The target, from a putative non-specific serine/threonine protein kinase of Medicago truncatula: MFDSPTHDLRGTVSPNLGNLSFLVILDLKNNSFGGQLPTELCSLCRLKVLDFSYNEFVGGIPNALGDLSQLQYLYLGANNFSGFLPQSIGNLRRLKVLKIGNNKLSRLIPQTISNMSSLEYLGLPFNYFSGGK

The starting antibody Fv: VH: QVQLQESGPGLVKPSETLSLTCSVSGGSISRHAWTWIRQPPGKGLEWVGYITLKDYTNYNPSLKSRITISVAPSKNHFSLELTSMTAADTAVYYCARSEDFDNLYFDYWGQGTLVTVSS VL: DIVMTQSPVSLPVTPGEPASISCNSSQSLSITKRFISLDWYLQKPGQSPKLMIYLASRRAFGVPDRFSGSGSGTDFTLKISRVEAEDVGVYYCMQELQFPLTFGPGTRVDIK

Predicted starting complex, target first:
Amino acid sequence: MFDSPTHDLRGTVSPNLGNLSFLVILDLKNNSFGGQLPTELCSLCRLKVLDFSYNEFVGGIPNALGDLSQLQYLYLGANNFSGFLPQSIGNLRRLKVLKIGNNKLSRLIPQTISNMSSLEYLGLPFNYFSGGK
Amino acid sequence: QVQLQESGPGLVKPSETLSLTCSVSGGSISRHAWTWIRQPPGKGLEWVGYITLKDYTNYNPSLKSRITISVAPSKNHFSLELTSMTAADTAVYYCARSEDFDNLYFDYWGQGTLVTVSS
Amino acid sequence: DIVMTQSPVSLPVTPGEPASISCNSSQSLSITKRFISLDWYLQKPGQSPKLMIYLASRRAFGVPDRFSGSGSGTDFTLKISRVEAEDVGVYYCMQELQFPLTFGPGTRVDIK
């Protein structure tokens, strides 16, 4: 478990964090991390909790995030993520909570979310998602 | 079990600033979203605004720059300041909690405090 | 702003009978068919509001199964299968889709 939720840490997340294949919980909530998510984090095959909320991340949410087959809780809210919520989010068959509010995400919410039968909560407010009624 | 309690003056003169405090017990102010909601007598509910981690706030545009919501973590309190009070601001003021800014259903409420604006 | 409306304004009820309250929004509150940003509160006389239903259909902790919520898009319903005397008060719907958060004007439920 790697947990630094209340420190005011700065910088970027190293791609080498993806080498910690034993991680079940990765919690960097409420820091000042910036830059893009390294796609190497998507190799953390045992990860159940990913919380990067309340940081300064930018860029897109990687398609490869859908490879985190054990993930149950995904918190990316209160950052500067942009682009789309990728279709591969629907691959997260164990996901119970998805919170990505307060970012700069755009376009339609993926229809693959309908396939996420374990999902108990979906938090999307404060983005630029279009149309999707 | 989380409990919220509003405190502050019950009477405010026109043009003065309202200052209310919400005391939180049974939980930490350093988590969740903390909200003010008001209800004019005999009327419906109006969302005022909230504060979260990193002092992120969101305020009702109808009250614009008159609102300041802040946290005193050492006292486990959060507060509301509402400037330039008028008779239209007479209401019962509630504090409330939600899990965060993206779970905005309020699972705990204070008992409310009536604030009357009169000369 | 998303405008919320409710009907009826007042609903006299007989204990033991069902009751139904409508809420409508000026735009869709459905993120998906399963995730709908609509909540219901009950304010009993002299009390603060209490969360009853969240996300259109989920009962809050401690809320009896006689309460159910349904609806999607712009049209929502709160139902009480068998009204009890303790169910009197004003029921408010609220949208949590976008800011400012807005409440419906309320439906007063009273015993006949």

The site ran across the target's strands and neighboring loops. Heavy-chain CDR-H2 gathered around target N30 and Y54, CDR-H3 stretched from Y54 past K99 to F126, and the light chain covered target M116 to L122 and reached F126. Numbering is sequential along each chain and follows no antibody scheme. None of these antibodies was made or assayed; structures and outcomes alike are computed.

Step 1, light-chain R34I/F99W, ranked worse than the starting design. In CDR-L1, R34 had hydrogen-bonded to the backbone of target M116 and L119, which an isoleucine side chain cannot do. The tryptophan in CDR-L3 still lay against target F126, but the pose shifted, and either mutation could have contributed.

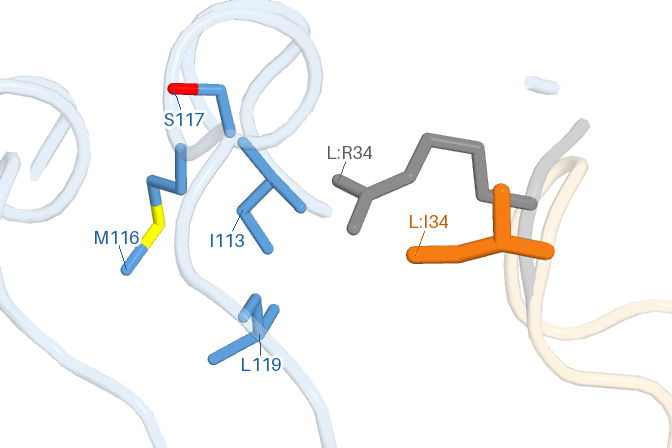
Light-chain R34I near target M116 and L119, with the old side chain gray, the new one orange and target residues blue. These views use one predicted model apiece and draw its polar contacts as dashes; the text counts only contacts that most of the models share.

Step 2 combined heavy-chain L53F with light-chain T32I/E96D and was strongly disfavored by the calculation. Heavy-chain L53 had rested against target K29, N30 and Y54, while the two light-chain residues only grazed the surface. The variant could not be placed reliably, so its contacts offered no explanation.

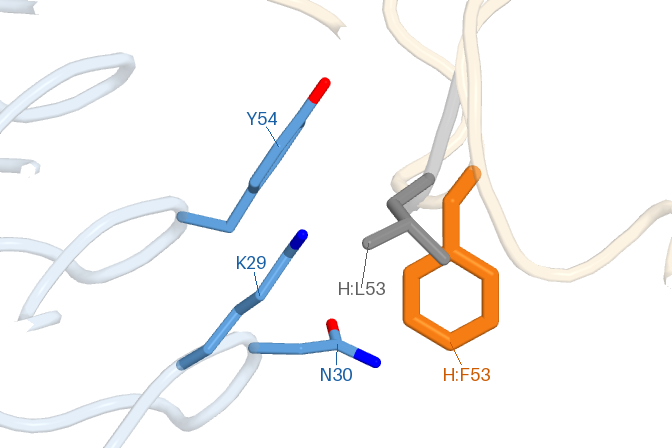
Heavy-chain L53F, laid onto the earlier design's pose, beside target K29, N30 and Y54.

In step 3, heavy-chain F101D with light-chain I31V/F35Y came out far behind in the prediction. Heavy-chain F101 had spread over target Y54, G77, A78, G101, N102 and F126, and light-chain F35 had lined target L119 to L122. No dependable pose emerged. Putting a carboxylate where an enclosed ring had been was plausibly costly, though that mutation was not isolated.

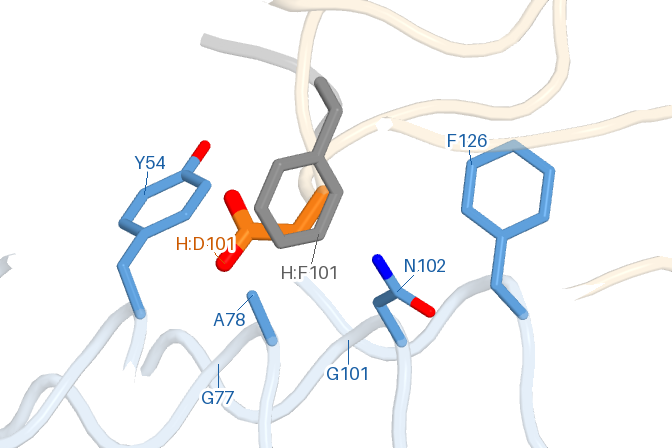
Heavy-chain F101D among target Y54, G77, A78, G101 and F126.

Heavy-chain D102V with light-chain R58N, step 4, ranked far worse. The aspartate had sat against target K99, G123 and P125, and the CDR-L2 arginine had hydrogen-bonded to the backbone of target E120. Valine offers a lysine no countercharge and asparagine has less reach than arginine, but the pose was too uncertain to test either idea.

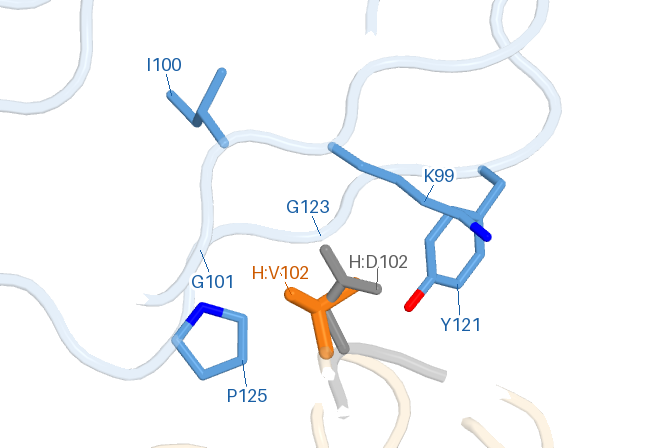
Heavy-chain D102V with target K99, Y121, G123 and P125.

Step 5, heavy-chain D100N with light-chain L97D/F99I, underperformed in silico. Heavy-chain D100 had hydrogen-bonded to target Y54, whereas the asparagine merely brushed target K99. Light-chain position 97 stayed peripheral and the isoleucine kept contact with target F126, leaving the lost bond as one plausible cause.

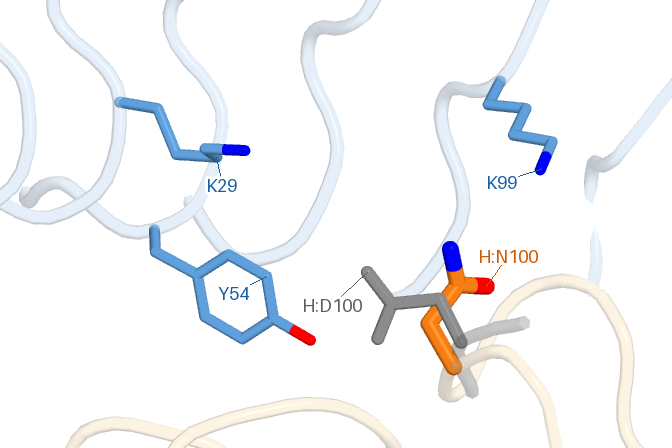
Heavy-chain D100N near target K29, Y54 and K99.

Step 6, heavy-chain Y50R/Y56R/F101Y, was predicted to improve binding and became the running best. R50 settled against target F126, which the tyrosine had only skimmed. R56 preserved the contacts with target Y54 and A78 and added a hydrogen bond to N102. Y101 kept a ring in the central patch while bonding to the backbone of target G77 and K99, and heavy-chain D100 gained a salt bridge to that lysine. Adding polar bonds while retaining packing probably helped, although the credit could not be divided.

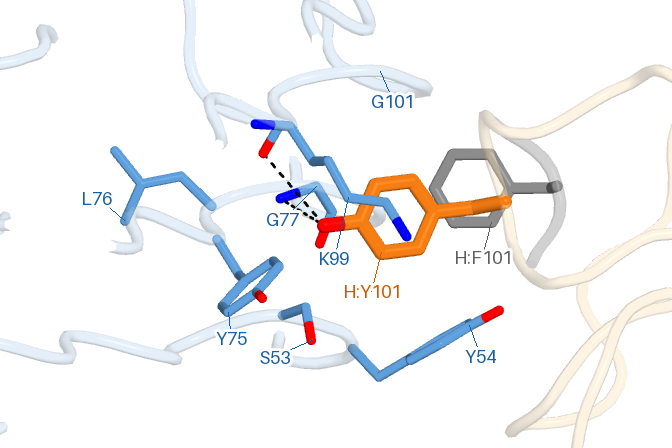
Heavy-chain F101Y among target S53, Y54, G77, K99 and G101.

Against this new running best, heavy-chain T52A with light-chain R34K ranked far worse in step 7. The alanine still touched target Y54, but heavy-chain D100 lost its hydrogen bond to that tyrosine. The lysine held the backbone of target L119 and let go of M116. These modest changes did not fully explain so large a drop.

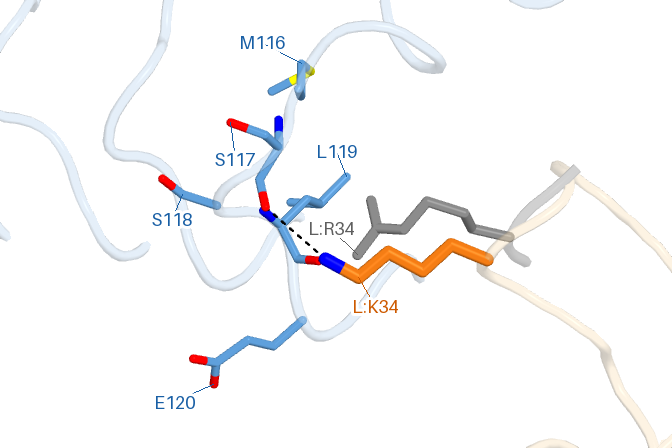
Light-chain R34K alongside target M116 to E120.

Heavy-chain R56H, alone in step 8, was disfavored by the calculation. Histidine scarcely reached target A78 and N102, giving up the arginine's hydrogen bond and its contact with target Y54. Heavy-chain Y101 also lost some packing. The position seemed to need a longer hydrogen-bond donor.

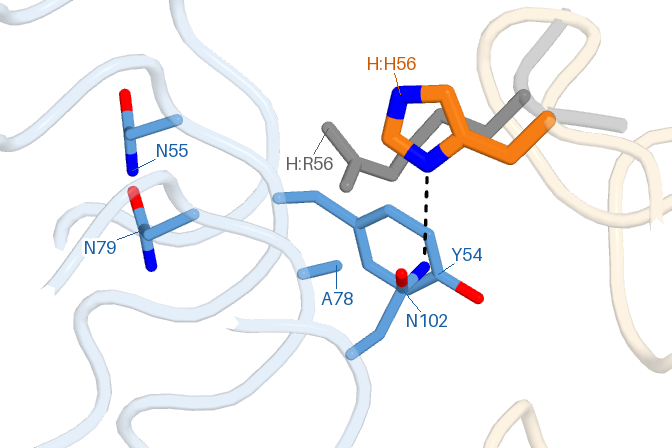
Heavy-chain R56H facing target Y54, A78 and N102.

Step 9 took light-chain R34K by itself and came out about level with the running best, which stayed in place. The lysine again bonded to target L119 only, so the bond to M116 appeared dispensable. That also pointed to heavy-chain T52A as the likely liability in step 7.

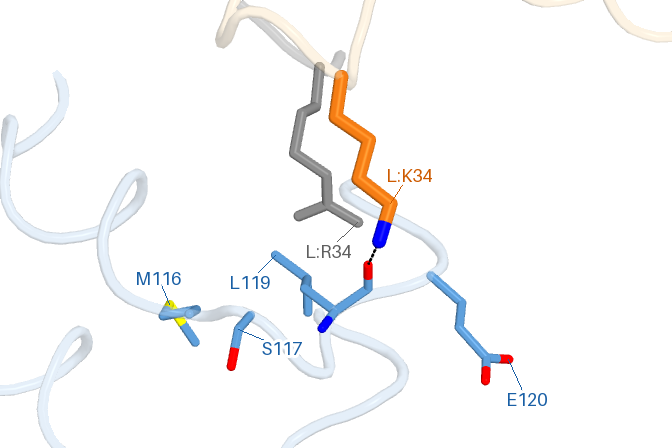
Light-chain R34K beside target M116, S117, L119 and E120.

In step 10, heavy-chain L53V with light-chain R34K was predicted to impair binding. The shorter valine kept target Y54 but lost N30, and its neighbors loosened: heavy-chain T52 left target Y54, and heavy-chain K54 lost its bonds to target N31 and S32. Since R34K alone had been neutral, the valine's disturbance of CDR-H2 was the likelier cause.

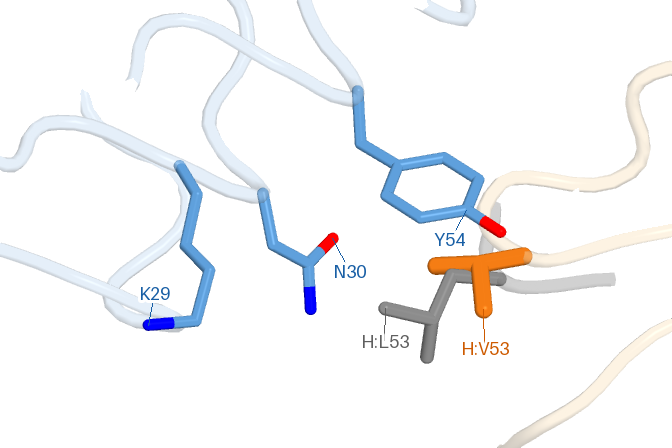
Heavy-chain L53V next to target K29, N30 and Y54.

Step 11 paired heavy-chain R56L with light-chain I31R and came out behind in the prediction. Leucine could not hydrogen-bond to target N102 and only grazed A78. Light-chain I31 had nestled against target I109, L122 and L124; arginine lost L122 and brought a charge to this nonpolar patch. Either could have hurt.

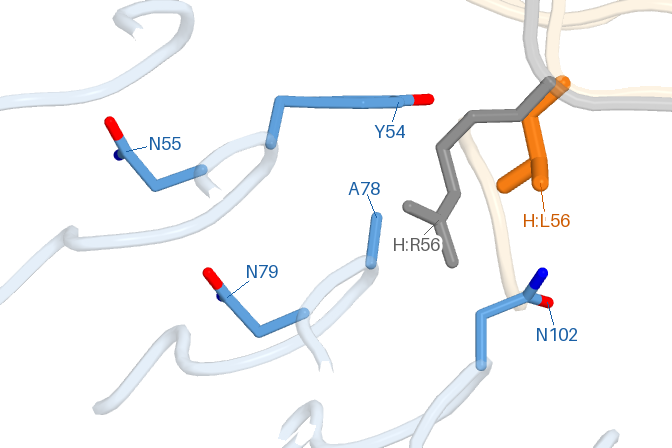
Heavy-chain R56L near target Y54, A78 and N102.

Step 12 paired heavy-chain A33S with light-chain R34K and outperformed the running best in silico, so both were carried forward. The lysine behaved as before, which suggested that the CDR-H1 serine made the difference, yet it had no lasting contact with the target. Heavy-chain D102 now bonded to target Y121 through its side chain instead of its backbone, while heavy-chain Y101 lost its bond to target K99. Any effect of the serine was presumably indirect, and the contacts left it unexplained.

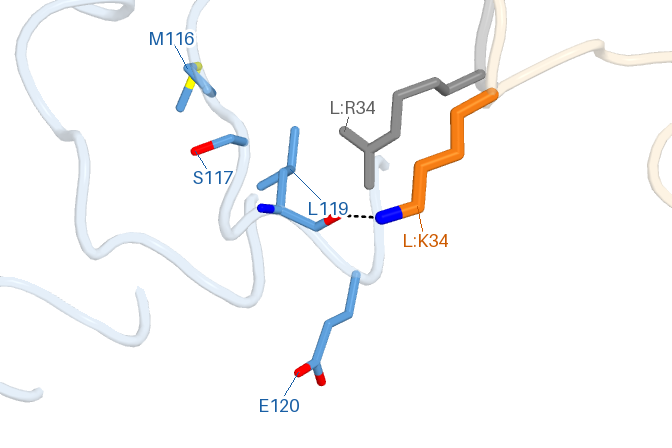
Light-chain R34K with target M116, S117, L119 and E120.

Heavy-chain K54Y/R56W with light-chain F99M, step 13, was heavily disfavored by the calculation. In the running best, heavy-chain K54 formed a salt bridge with target D8 and bonded to the backbone of N31, while heavy-chain R56 bonded to target A78, N79 and N102. The aromatic replacements retained some packing but none of these polar links, a likely reason for the fall. Methionine still met target F126.

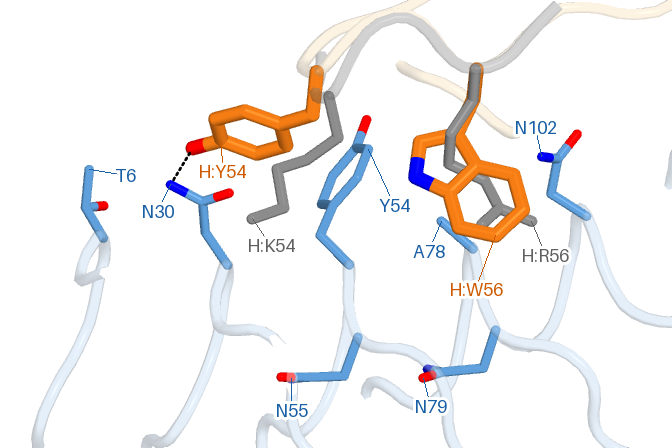
Heavy-chain R56W and K54Y among target N30, Y54, A78, N79 and N102.

In step 14, heavy-chain R56Y restored the starting residue and ranked far worse. The tyrosine made no persistent contact, forfeiting the bonds to the backbone of target A78, N79 and N102 and to the N102 side chain. The salt bridge from heavy-chain K54 to target D8 went too. This single mutation argued that arginine's reach and multiple donors suited these target loops.

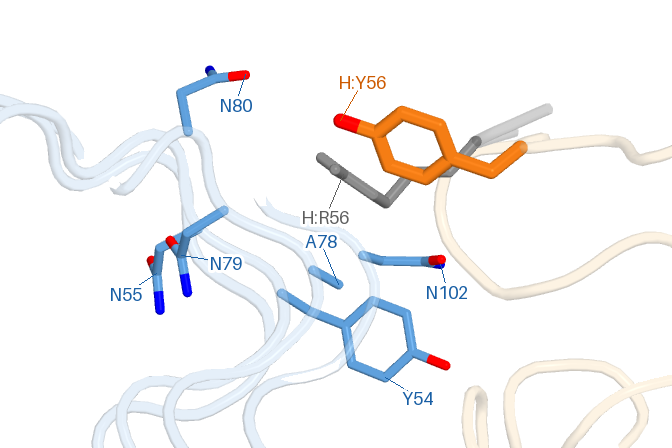
Heavy-chain R56Y facing target Y54, A78, N79 and N102.

Step 15, heavy-chain D102V with light-chain S30L, underperformed by a wide margin in silico. Valine stayed against target K99 and G123 but lost the salt bridge to K99, the hydrogen bond to Y121 and the contact with P125. Light-chain position 30 had no stable contact before or after, so losing the aspartate was the more probable cause, consistent with step 4.

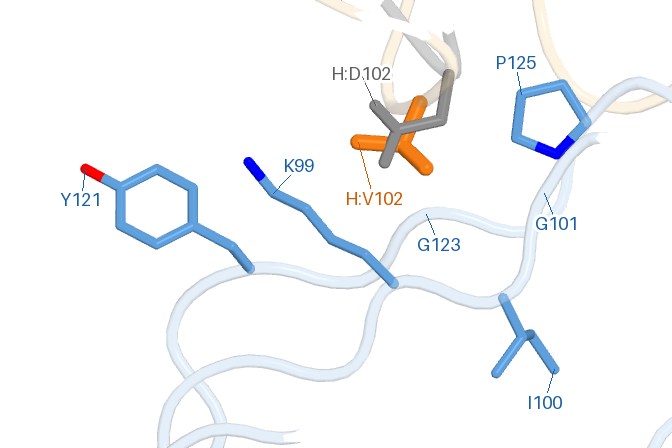
Heavy-chain D102V beside target K99, Y121, G123 and P125.

Light-chain F99S, step 16, came out ahead in the prediction and was kept. Despite its size, serine still contacted target F126. Heavy-chain Y101 regained its bond to the backbone of target K99 and heavy-chain D102 its backbone bond to target Y121, though heavy-chain L53 slipped off target N30. Removing the ring may have let CDR-H3 seat better.

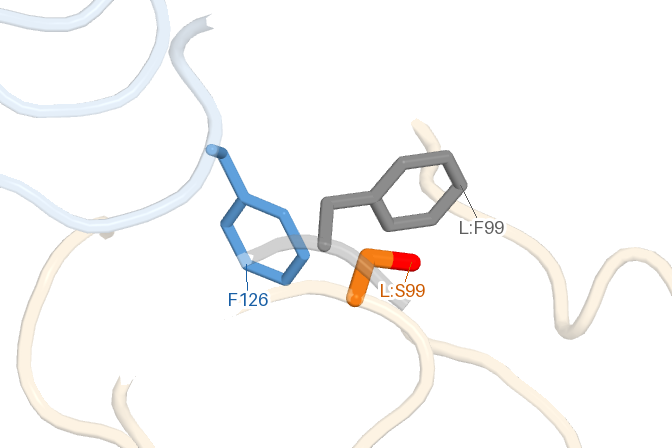
Light-chain F99S next to target F126.

The best design overall carried heavy-chain A33S/Y50R/Y56R/F101Y and light-chain R34K/F99S. It ranked far better than the start, with a confidently predicted interface.

Its sequence: VH: QVQLQESGPGLVKPSETLSLTCSVSGGSISRHSWTWIRQPPGKGLEWVGRITLKDRTNYNPSLKSRITISVAPSKNHFSLELTSMTAADTAVYYCARSEDYDNLYFDYWGQGTLVTVSS VL: DIVMTQSPVSLPVTPGEPASISCNSSQSLSITKKFISLDWYLQKPGQSPKLMIYLASRRAFGVPDRFSGSGSGTDFTLKISRVEAEDVGVYYCMQELQSPLTFGPGTRVDIK

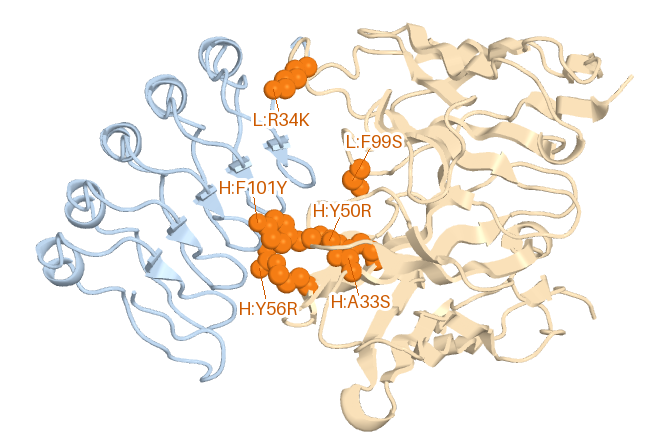
The whole final complex, with the target pale blue, the binder pale orange and side chains that differ from the start as orange spheres.

Taken together, the predictions favored a binder that combined packing with hydrogen bonds to this target's exposed backbone. On the heavy chain, that meant arginine at 56 for target N79 and N102, tyrosine at 101 for target G77 and K99, and aspartates at 100 and 102 to pair with that lysine. Heavy-chain T52, L53 and K54 surrounded target Y54, with the lysine also reaching target D8. Serine was preferred at heavy-chain 33, while heavy-chain R50, like Y101, was favored only as part of a group.

On the light chain, the favored design kept nonpolar I31 and F35 around target L122, a long donor at 34 (lysine or arginine) for the backbone of target L119, and a small serine at 99 beside target F126. The predictions argued most directly against rings or leucine at heavy-chain 56 and against shortening heavy-chain 52 or 53. With less certainty, because other mutations came along, they also discouraged neutralizing either of those CDR-H3 aspartates or placing a charge at heavy-chain 101 or light-chain 31.